# A helical minibinder on the strands and loops of a VOC domain

The binder covers a patch of β-strands and adjoining loops on a VOC domain-containing protein from Cyanophyceae, a surface where aromatic and aliphatic side chains lie among polar and charged ones. Nothing here has been measured: the structures and the effects on binding are all computed predictions.

Target sequence: MNNPPDSPFNYTEAFIALGTSNFDRSVQFYRQLLQQEPNPYLADVYAEFRLINLKLGLFCPKESHRDEFSDSRGSGMSICFEVESLEKALEHWSEIGYGARGEISQASHGPEIYIYDPDGNRLIFHQSTAKTNPFR

Starting binder, 70 residues: SVIPAAKAEVRRQFAGADLPLAVRILIELLERSAREIQDAGIGPEERRRRQRELAAEAVRTARNILRLLN

Computed backbone of the complex, before any changes:
């Protein structure tokens, strides 16, 4: 495992942890979106998904902390996915019964769409309009 | 070996947490993954490397879950 150069502290892992009051719905959302079974999966406690070079953990907050995680639409955080084909991604979401919650917008480097998980966390799917990435 | 030690450490971490179902599930997952490594048809050095990685990941995952629930 490569550490970042010049790290001012040692750490063993960084990952995304989402507190959710909609645990079952969130687990199902990410299972279908990613076509991946969570591992580990602890019912009503914790579920973990693997993204490319990133772990995504869903946890059920204890009752005393639920308000801290009840509204994510006002946060400044998003998970961004670079995809080869936004059209194919939309077809996948349609097949699993999830419609796009946002609209396709033209960015300076390609089309993109926003999708929101059950807690309002934003996922951004972006497709580059460049013909060929020189690193491919 | 490293897999029995990892199982013991996971149990130790959860000893005060009153989450016996979580402990059972995590131990069963670790045991299944260890069997898959044993059955993978890989060389002994690679098998030992993967076993050490699995053990470390299991212990870290247990710790992370406990911290997030607290």
């Amino acid at each position: 495992m490569n550490n970042p150069p010049d790290s001012p502290f040692n750490y063993t892992e960084a990952f995304i942890a989402l507190g959710t009051s909609n645990f079952d719905r969130s687990v199902q959302f990410y299972r279908q979106l990613l076509q991946q079974e969570p591992n580990p999966y602890l019912a009503d406690v914790y579920a973990e998904f693997r993204l490319i070079n990133l772990k995504l953990g869903l946890f059920c907050p204890k009752e005393s902390h639920r308000d801290e995680f009840s509204d994510s639409r006002g946060s400044g955080m998003s998970i961004c996915f670079e995809v080869e084909s936004l059209e194919k991604a939309l077809e996948h979401w349609s097949e699993i019964g999830y419609g796009a919650r946002g609209e396709i917008s033209q960015a300076s480097h390609g089309p993109e769409i926003y999708i929101y998980d059950p807690d309002g966390n934003r996922l951004i799917f972006h497709q580059s309009t460049a013909k060929t990435n020189p690193f491919r | 070996s490293v897999i029995p030690a990892a199982k013991a450490e996971v149990r130790r971490q959860f000893a005060g947490a009153d989450l016996p179902l979580a402990v059972r599930i995590l131990i069963e997952l670790l045991e299944r993954s260890a069997r898959e490594i044993q059955d993978a048809g890989i060389g002994p050095e690679e098998r030992r490397r993967r076993q050490r990685e699995l053990a470390a990941e299991a212990v870290r995952t247990a710790r992370n879950i406990l911290r997030l629930l607290n």

Every substitution is in the binder, and each mutant is made from, and compared with, the best design so far.

## Helix 3 and the target's strands

What does R60->K, in helix 3, do to the starting design? Predicted binding is essentially unchanged, and R60 stays. The substitution preserves a long, positively charged side chain, but neither version can be placed reliably on the target, so there are no contacts to compare.

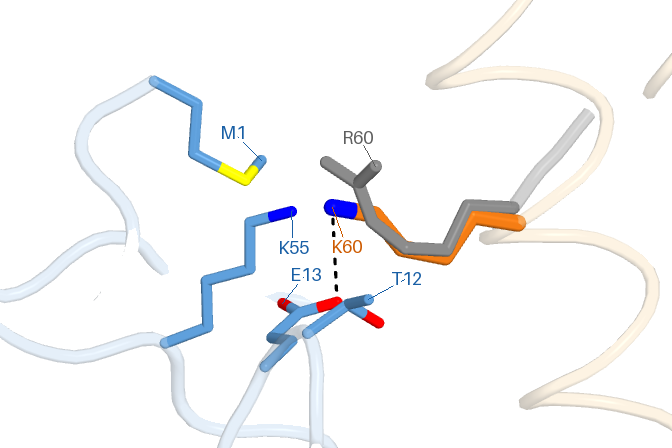
R60->K near target M1, T12, E13 and K55, with the old side chain in gray, the new one in orange and target residues in blue. In every panel, a dashed line is a polar contact in that particular model; some don't hold up in repeat predictions, and the text doesn't count them.

How does L68->I, near the end of the same helix, fare? It is predicted to weaken binding and is dropped. Isoleucine branches closer to the backbone than leucine and generally suits a helix less well. With the docking uncertain before and after, however, contacts cannot explain the result.

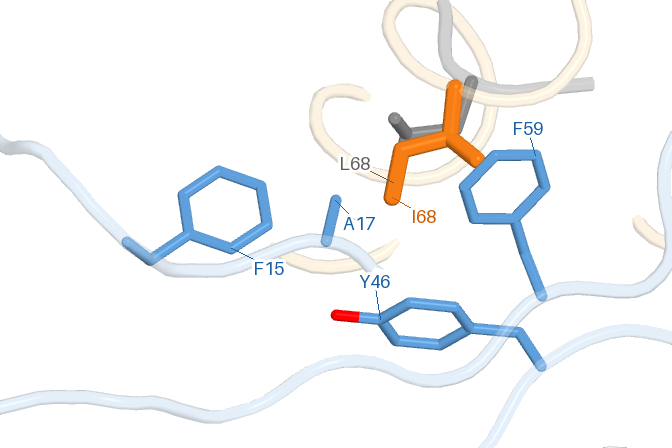
L68->I beside target F15, A17, Y46 and F59.

What follows from E57->Q, earlier in helix 3? Predicted binding is improved, and this mutant becomes the best design so far. The binder, which had no dependable placement, now takes a defined one in which Q57 forms a hydrogen bond with target N39. Glutamine has the reach of glutamate but no charge, and it can donate as well as accept hydrogen bonds, which may make it the better partner here.

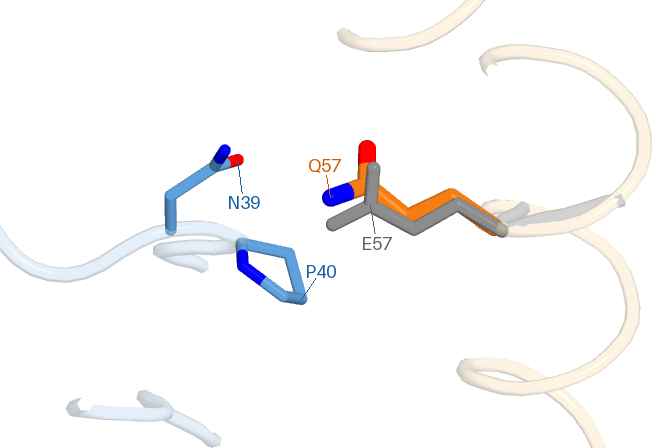
E57->Q with target N39 and P40, the old binder overlaid on the new pose.

With Q57 in place, what is the effect of L68->F? Predicted binding is sharply reduced, so leucine stays. L68 nestles against target A17, Y46 and F59, whereas the mutant has no well-defined position. An aromatic neighborhood does not guarantee room for another ring, and phenylalanine may be a poor match for the shape of this one.

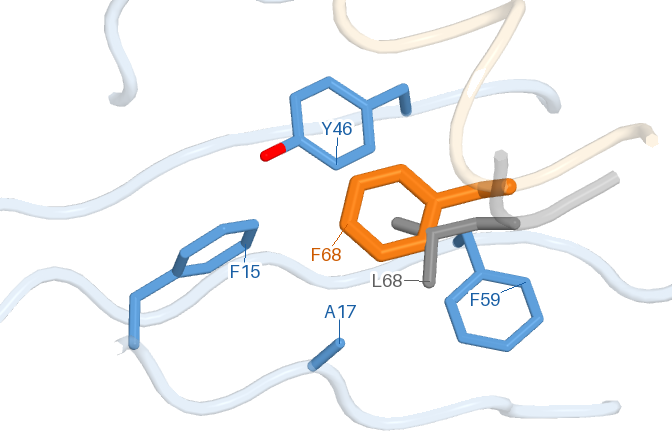
L68->F among target F15, A17, Y46 and F59.

## Around target P40

How does the design respond to L29->D, in helix 2? The mutant is predicted to bind worse and is set aside. L29 only grazes target P40, Y41 and L42, yet with aspartate the docking becomes uncertain. A plausible reason is the cost of drawing a charged group out of water toward a largely nonpolar surface.

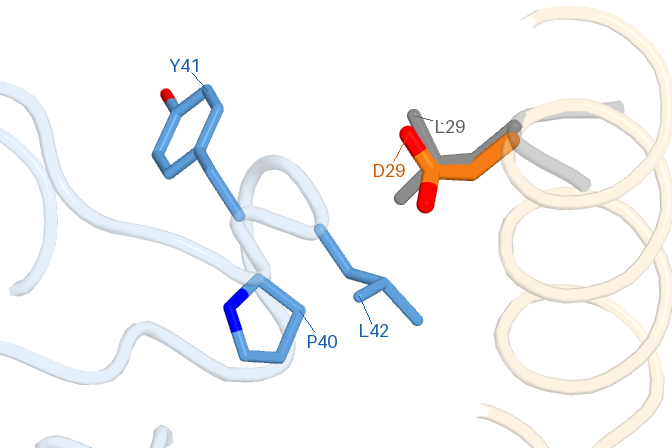
L29->D next to target P40, Y41 and L42.

What about T61->F, in helix 3? This substitution is predicted to diminish binding greatly and is not kept. T61 rests against target P40 and Y46, while the phenylalanine mutant cannot be positioned with confidence. The compact threonine probably occupies a space too tight for a benzyl group.

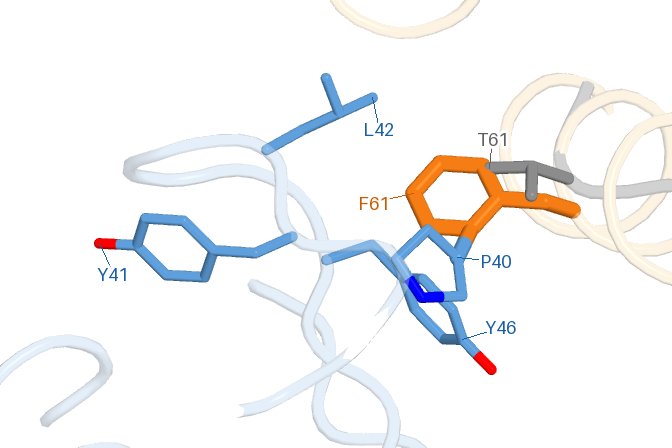
T61->F with target P40, Y41, L42 and Y46.

## Along target Y46, E48 and F59

What happens with N64->L, one turn further along helix 3? Predicted binding falls steeply, and N64 is retained. The asparagine lies against target F15 and Y46 and hydrogen-bonds to E48; the mutant has no reliable placement. Leucine is similar in size but cannot make that bond, which suggests that the polar amide matters.

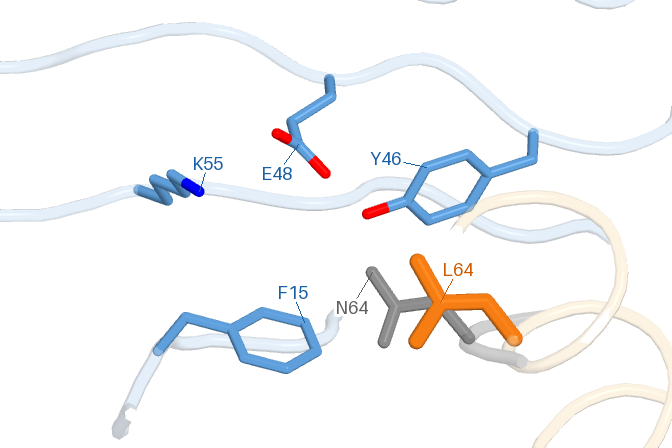
N64->L near target F15, Y46, E48 and K55.

How does L68->M compare with the best design so far? It is predicted to bind much worse and is discarded. Leucine's contacts with target A17, Y46 and F59 give way to an unresolved arrangement. Methionine is also hydrophobic, but longer, unbranched and more flexible, so hydrophobicity alone seems insufficient here.

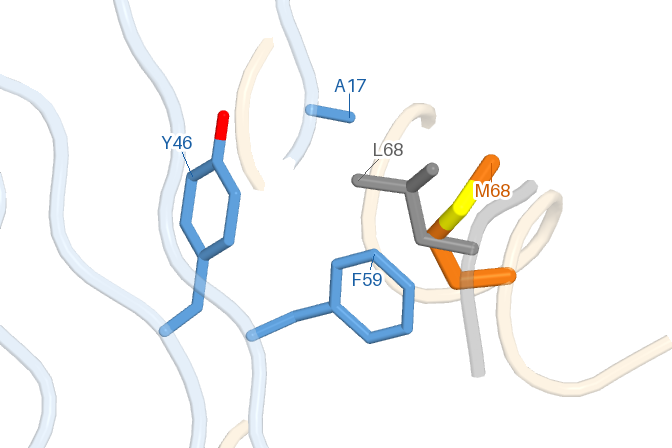
L68->M with target A17, Y46 and F59, the mutant overlaid on the earlier design's pose.

What does L69->Y do at the end of helix 3? It is predicted to weaken binding, so L69 remains. Leucine touches target F59. Tyrosine keeps that contact, adds packing against target V45, C60 and K62, and hydrogen-bonds to the backbone of V45 and C60, while its own backbone bonds to K62. These contacts do not explain the outcome, and they show that a richer-looking interface need not rank higher.

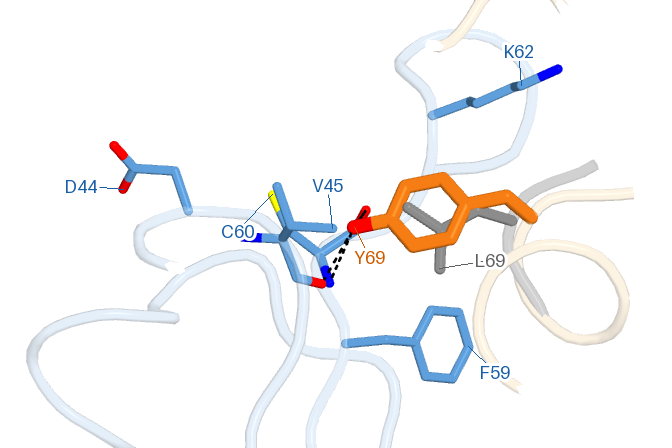
L69->Y among target D44, V45, F59, C60 and K62.

What is the result of N64->R? Predicted binding is reduced, and asparagine stays. Arginine could in principle pair with target E48, but no trustworthy complex emerges to replace N64's hydrogen bond to E48 and its contacts with F15 and Y46. Together with the leucine mutant, this points to a preference for a side chain that is both short and polar.

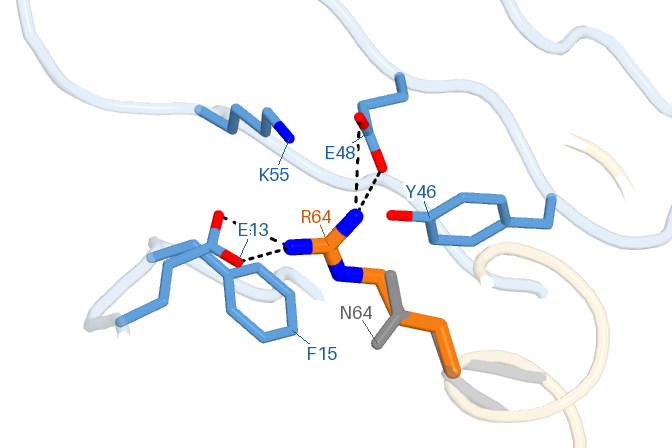
N64->R near target E13, F15, Y46, E48 and K55.

## The strand from target N39 to L42

How does L29->H fare in helix 2? Predicted binding is about the same, and the best design so far keeps leucine. Histidine settles against target P40 and L42, where leucine only brushes those residues and Y41. Elsewhere, binder N64 loses its contact with target Y46, so the gain and the loss may cancel.

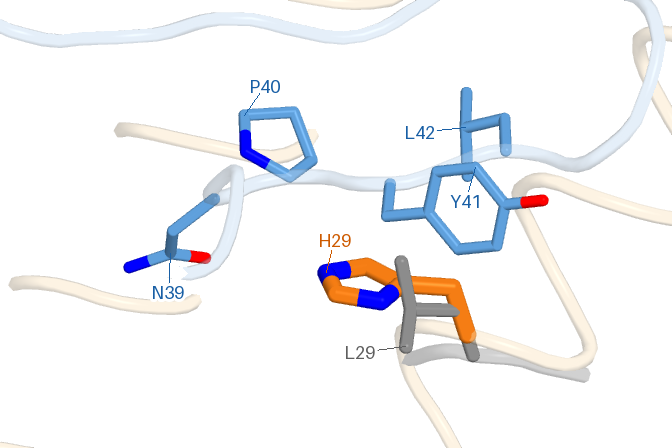
L29->H beside target N39, P40, Y41 and L42.

What does Q57->K do in helix 3? It is predicted to weaken binding severely, and Q57 is kept. Glutamine hydrogen-bonds to target N39, whereas lysine leaves the binder's placement in doubt. Since glutamate and lysine both fare worse than glutamine, the position appears to prefer a neutral amide to a charge of either sign.

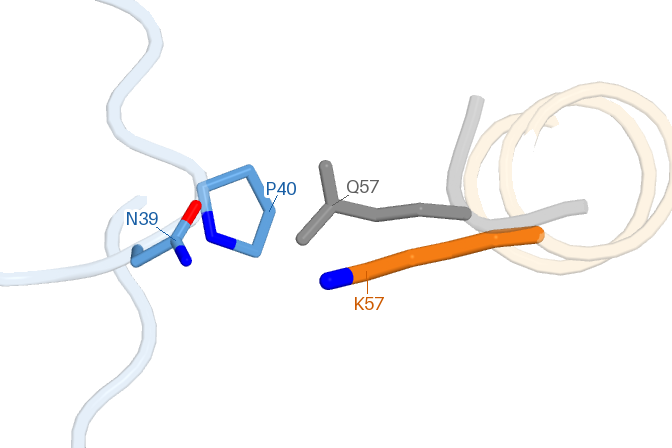
Q57->K with target N39 and P40.

And L29->I, in helix 2? Predicted binding is greatly reduced, so the substitution is dropped. Leucine's glancing contacts with target P40, Y41 and L42 hardly explain so large an effect, and the mutant offers no dependable complex to inspect. Branching next to the backbone may disturb the helix or its packing within the binder.

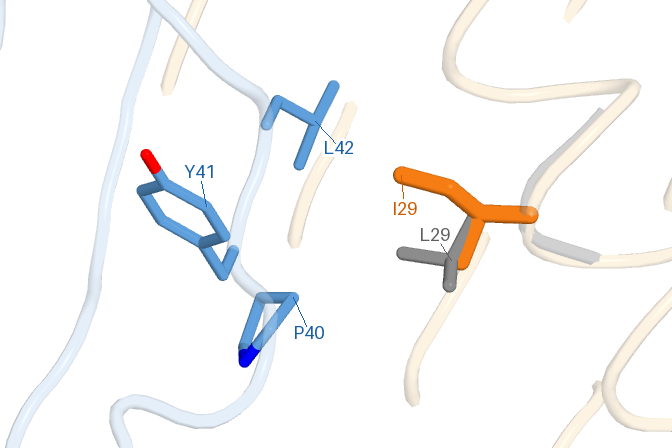
L29->I with target P40, Y41 and L42, the mutant superimposed on the earlier design's pose.

## The patch at target A17, Y46 and F59

What comes of L68->Y, in helix 3? The mutant is predicted to bind far worse and is not carried forward. Leucine's fit against target A17, Y46 and F59 is replaced by uncertain docking. Tyrosine probably shares phenylalanine's shape problem, and it also brings a hydroxyl that needs water or a bonding partner.

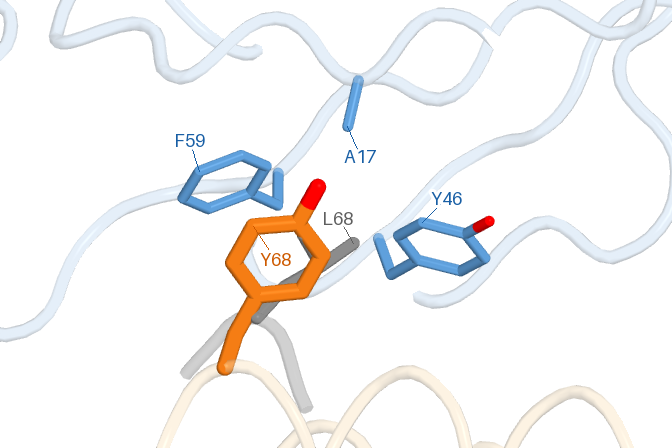
L68->Y with target A17, Y46 and F59, the mutant overlaid on the earlier design's pose.

How does L68->W turn out? It is predicted to diminish binding, and leucine again stays. No clear arrangement succeeds L68's packing with target A17, Y46 and F59. The loss is smaller than with phenylalanine, methionine or tyrosine, although tryptophan is the largest, so size alone is not the explanation. Leucine's particular shape is the likelier requirement.

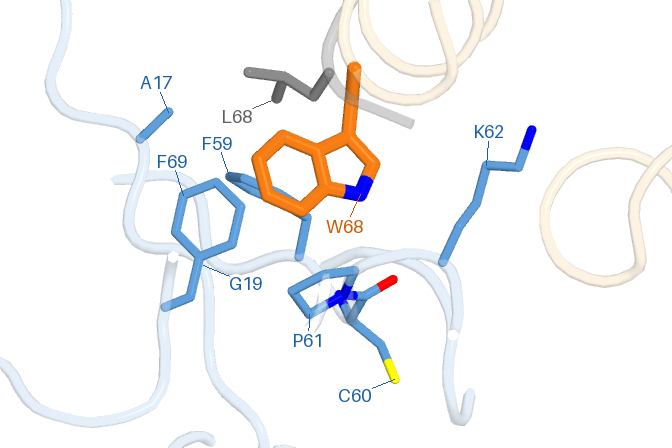
L68->W with target A17, G19, F59, C60, P61, K62 and F69, the mutant superimposed on the earlier design's pose.

## Helix 2 and target P40 to V45

What is the effect of I25->R, in helix 2? It is predicted to boost binding greatly, and the mutant, which also carries Q57, becomes the best design so far. I25 contacts only target L42. Arginine keeps that contact, extends to target V45 and hydrogen-bonds to the backbone of A43 in the loop between them. Its long aliphatic stem and hydrogen-donating tip seem well matched to nonpolar side chains flanking an accessible backbone.

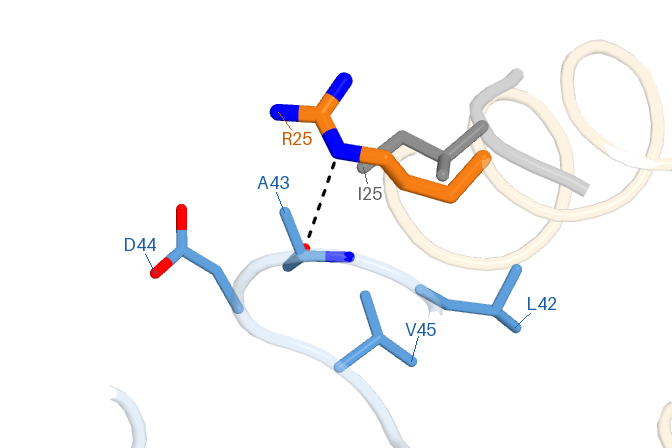
I25->R against target L42, A43, D44 and V45.

With R25 and Q57 present, what does L29->W do? It is predicted to strengthen binding and is carried forward. In this background L29 contacts target P40, whereas tryptophan spans both P40 and L42, although binder I65 loses its contact with target V45. The broad indole may cover this nonpolar stretch better than leucine, isoleucine or aspartate can. Histidine reaches the same residues without a gain, but it is smaller and is tested without R25, so the comparison is imperfect.

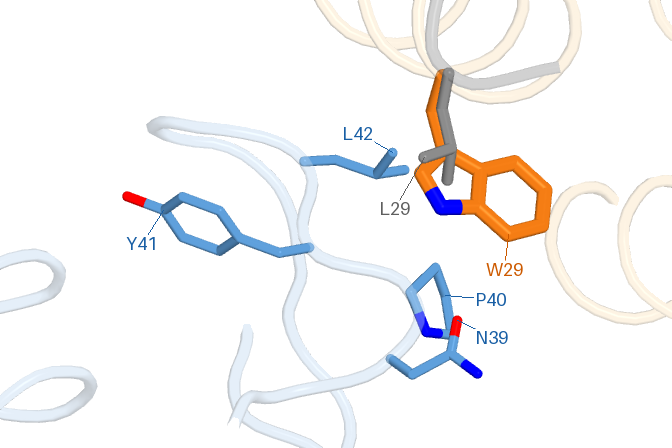
L29->W beside target N39, P40, Y41 and L42.

## The whole interface

The best design overall carries I25->R/L29->W/E57->Q. It is predicted to bind far better than the starting design, and its interface is modelled with confidence.

Final binder: SVIPAAKAEVRRQFAGADLPLAVRRLIEWLERSAREIQDAGIGPEERRRRQRELAAQAVRTARNILRLLN

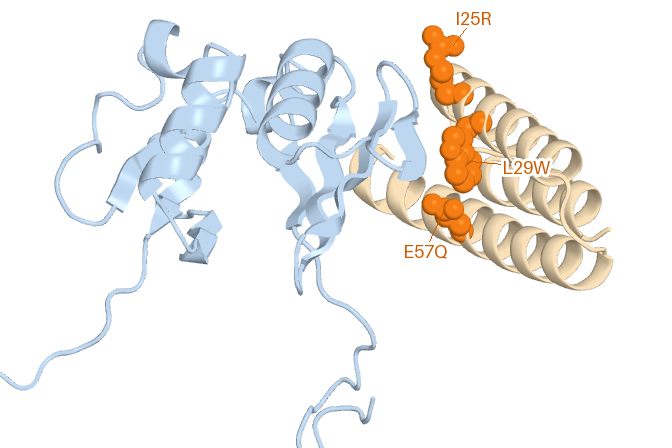
The whole final complex, with the target in pale blue, the binder in pale orange and the side chains that differ from the start as orange spheres.

On binder helix 2, the predictions favor side chains that reach across the target stretch from P40 to V45. Arginine at 25 lies along target L42, A43 and V45 and bonds to the A43 backbone, while a large aromatic at 29 covers P40 and L42. Binder L21 and L26 add contacts with target V45 and L42, respectively.

On helix 3, they favor a close fit with modest side chains: a neutral amide at 57 for target N39, compact threonine at 61 against P40 and Y46, and leucine at 68 against A17, Y46 and F59. Asparagine is preferred at 64, although in the final complex it only contacts target F15 and no longer shows the bond to E48. Binder I65 meets target Y46, binder L69 meets F59, and the backbone of binder N70, just past the helix, bonds to K62. Binder R60 sits near the like charge of target K55, but no mutant tests removing that charge.

The predictions disfavor glutamate or lysine at 57, aspartate or isoleucine at 29, leucine or arginine at 64, and every replacement tried at 68. Aromatic bulk helps at 29 but is predicted to weaken binding wherever it is tried on helix 3, at positions 61, 68 and 69.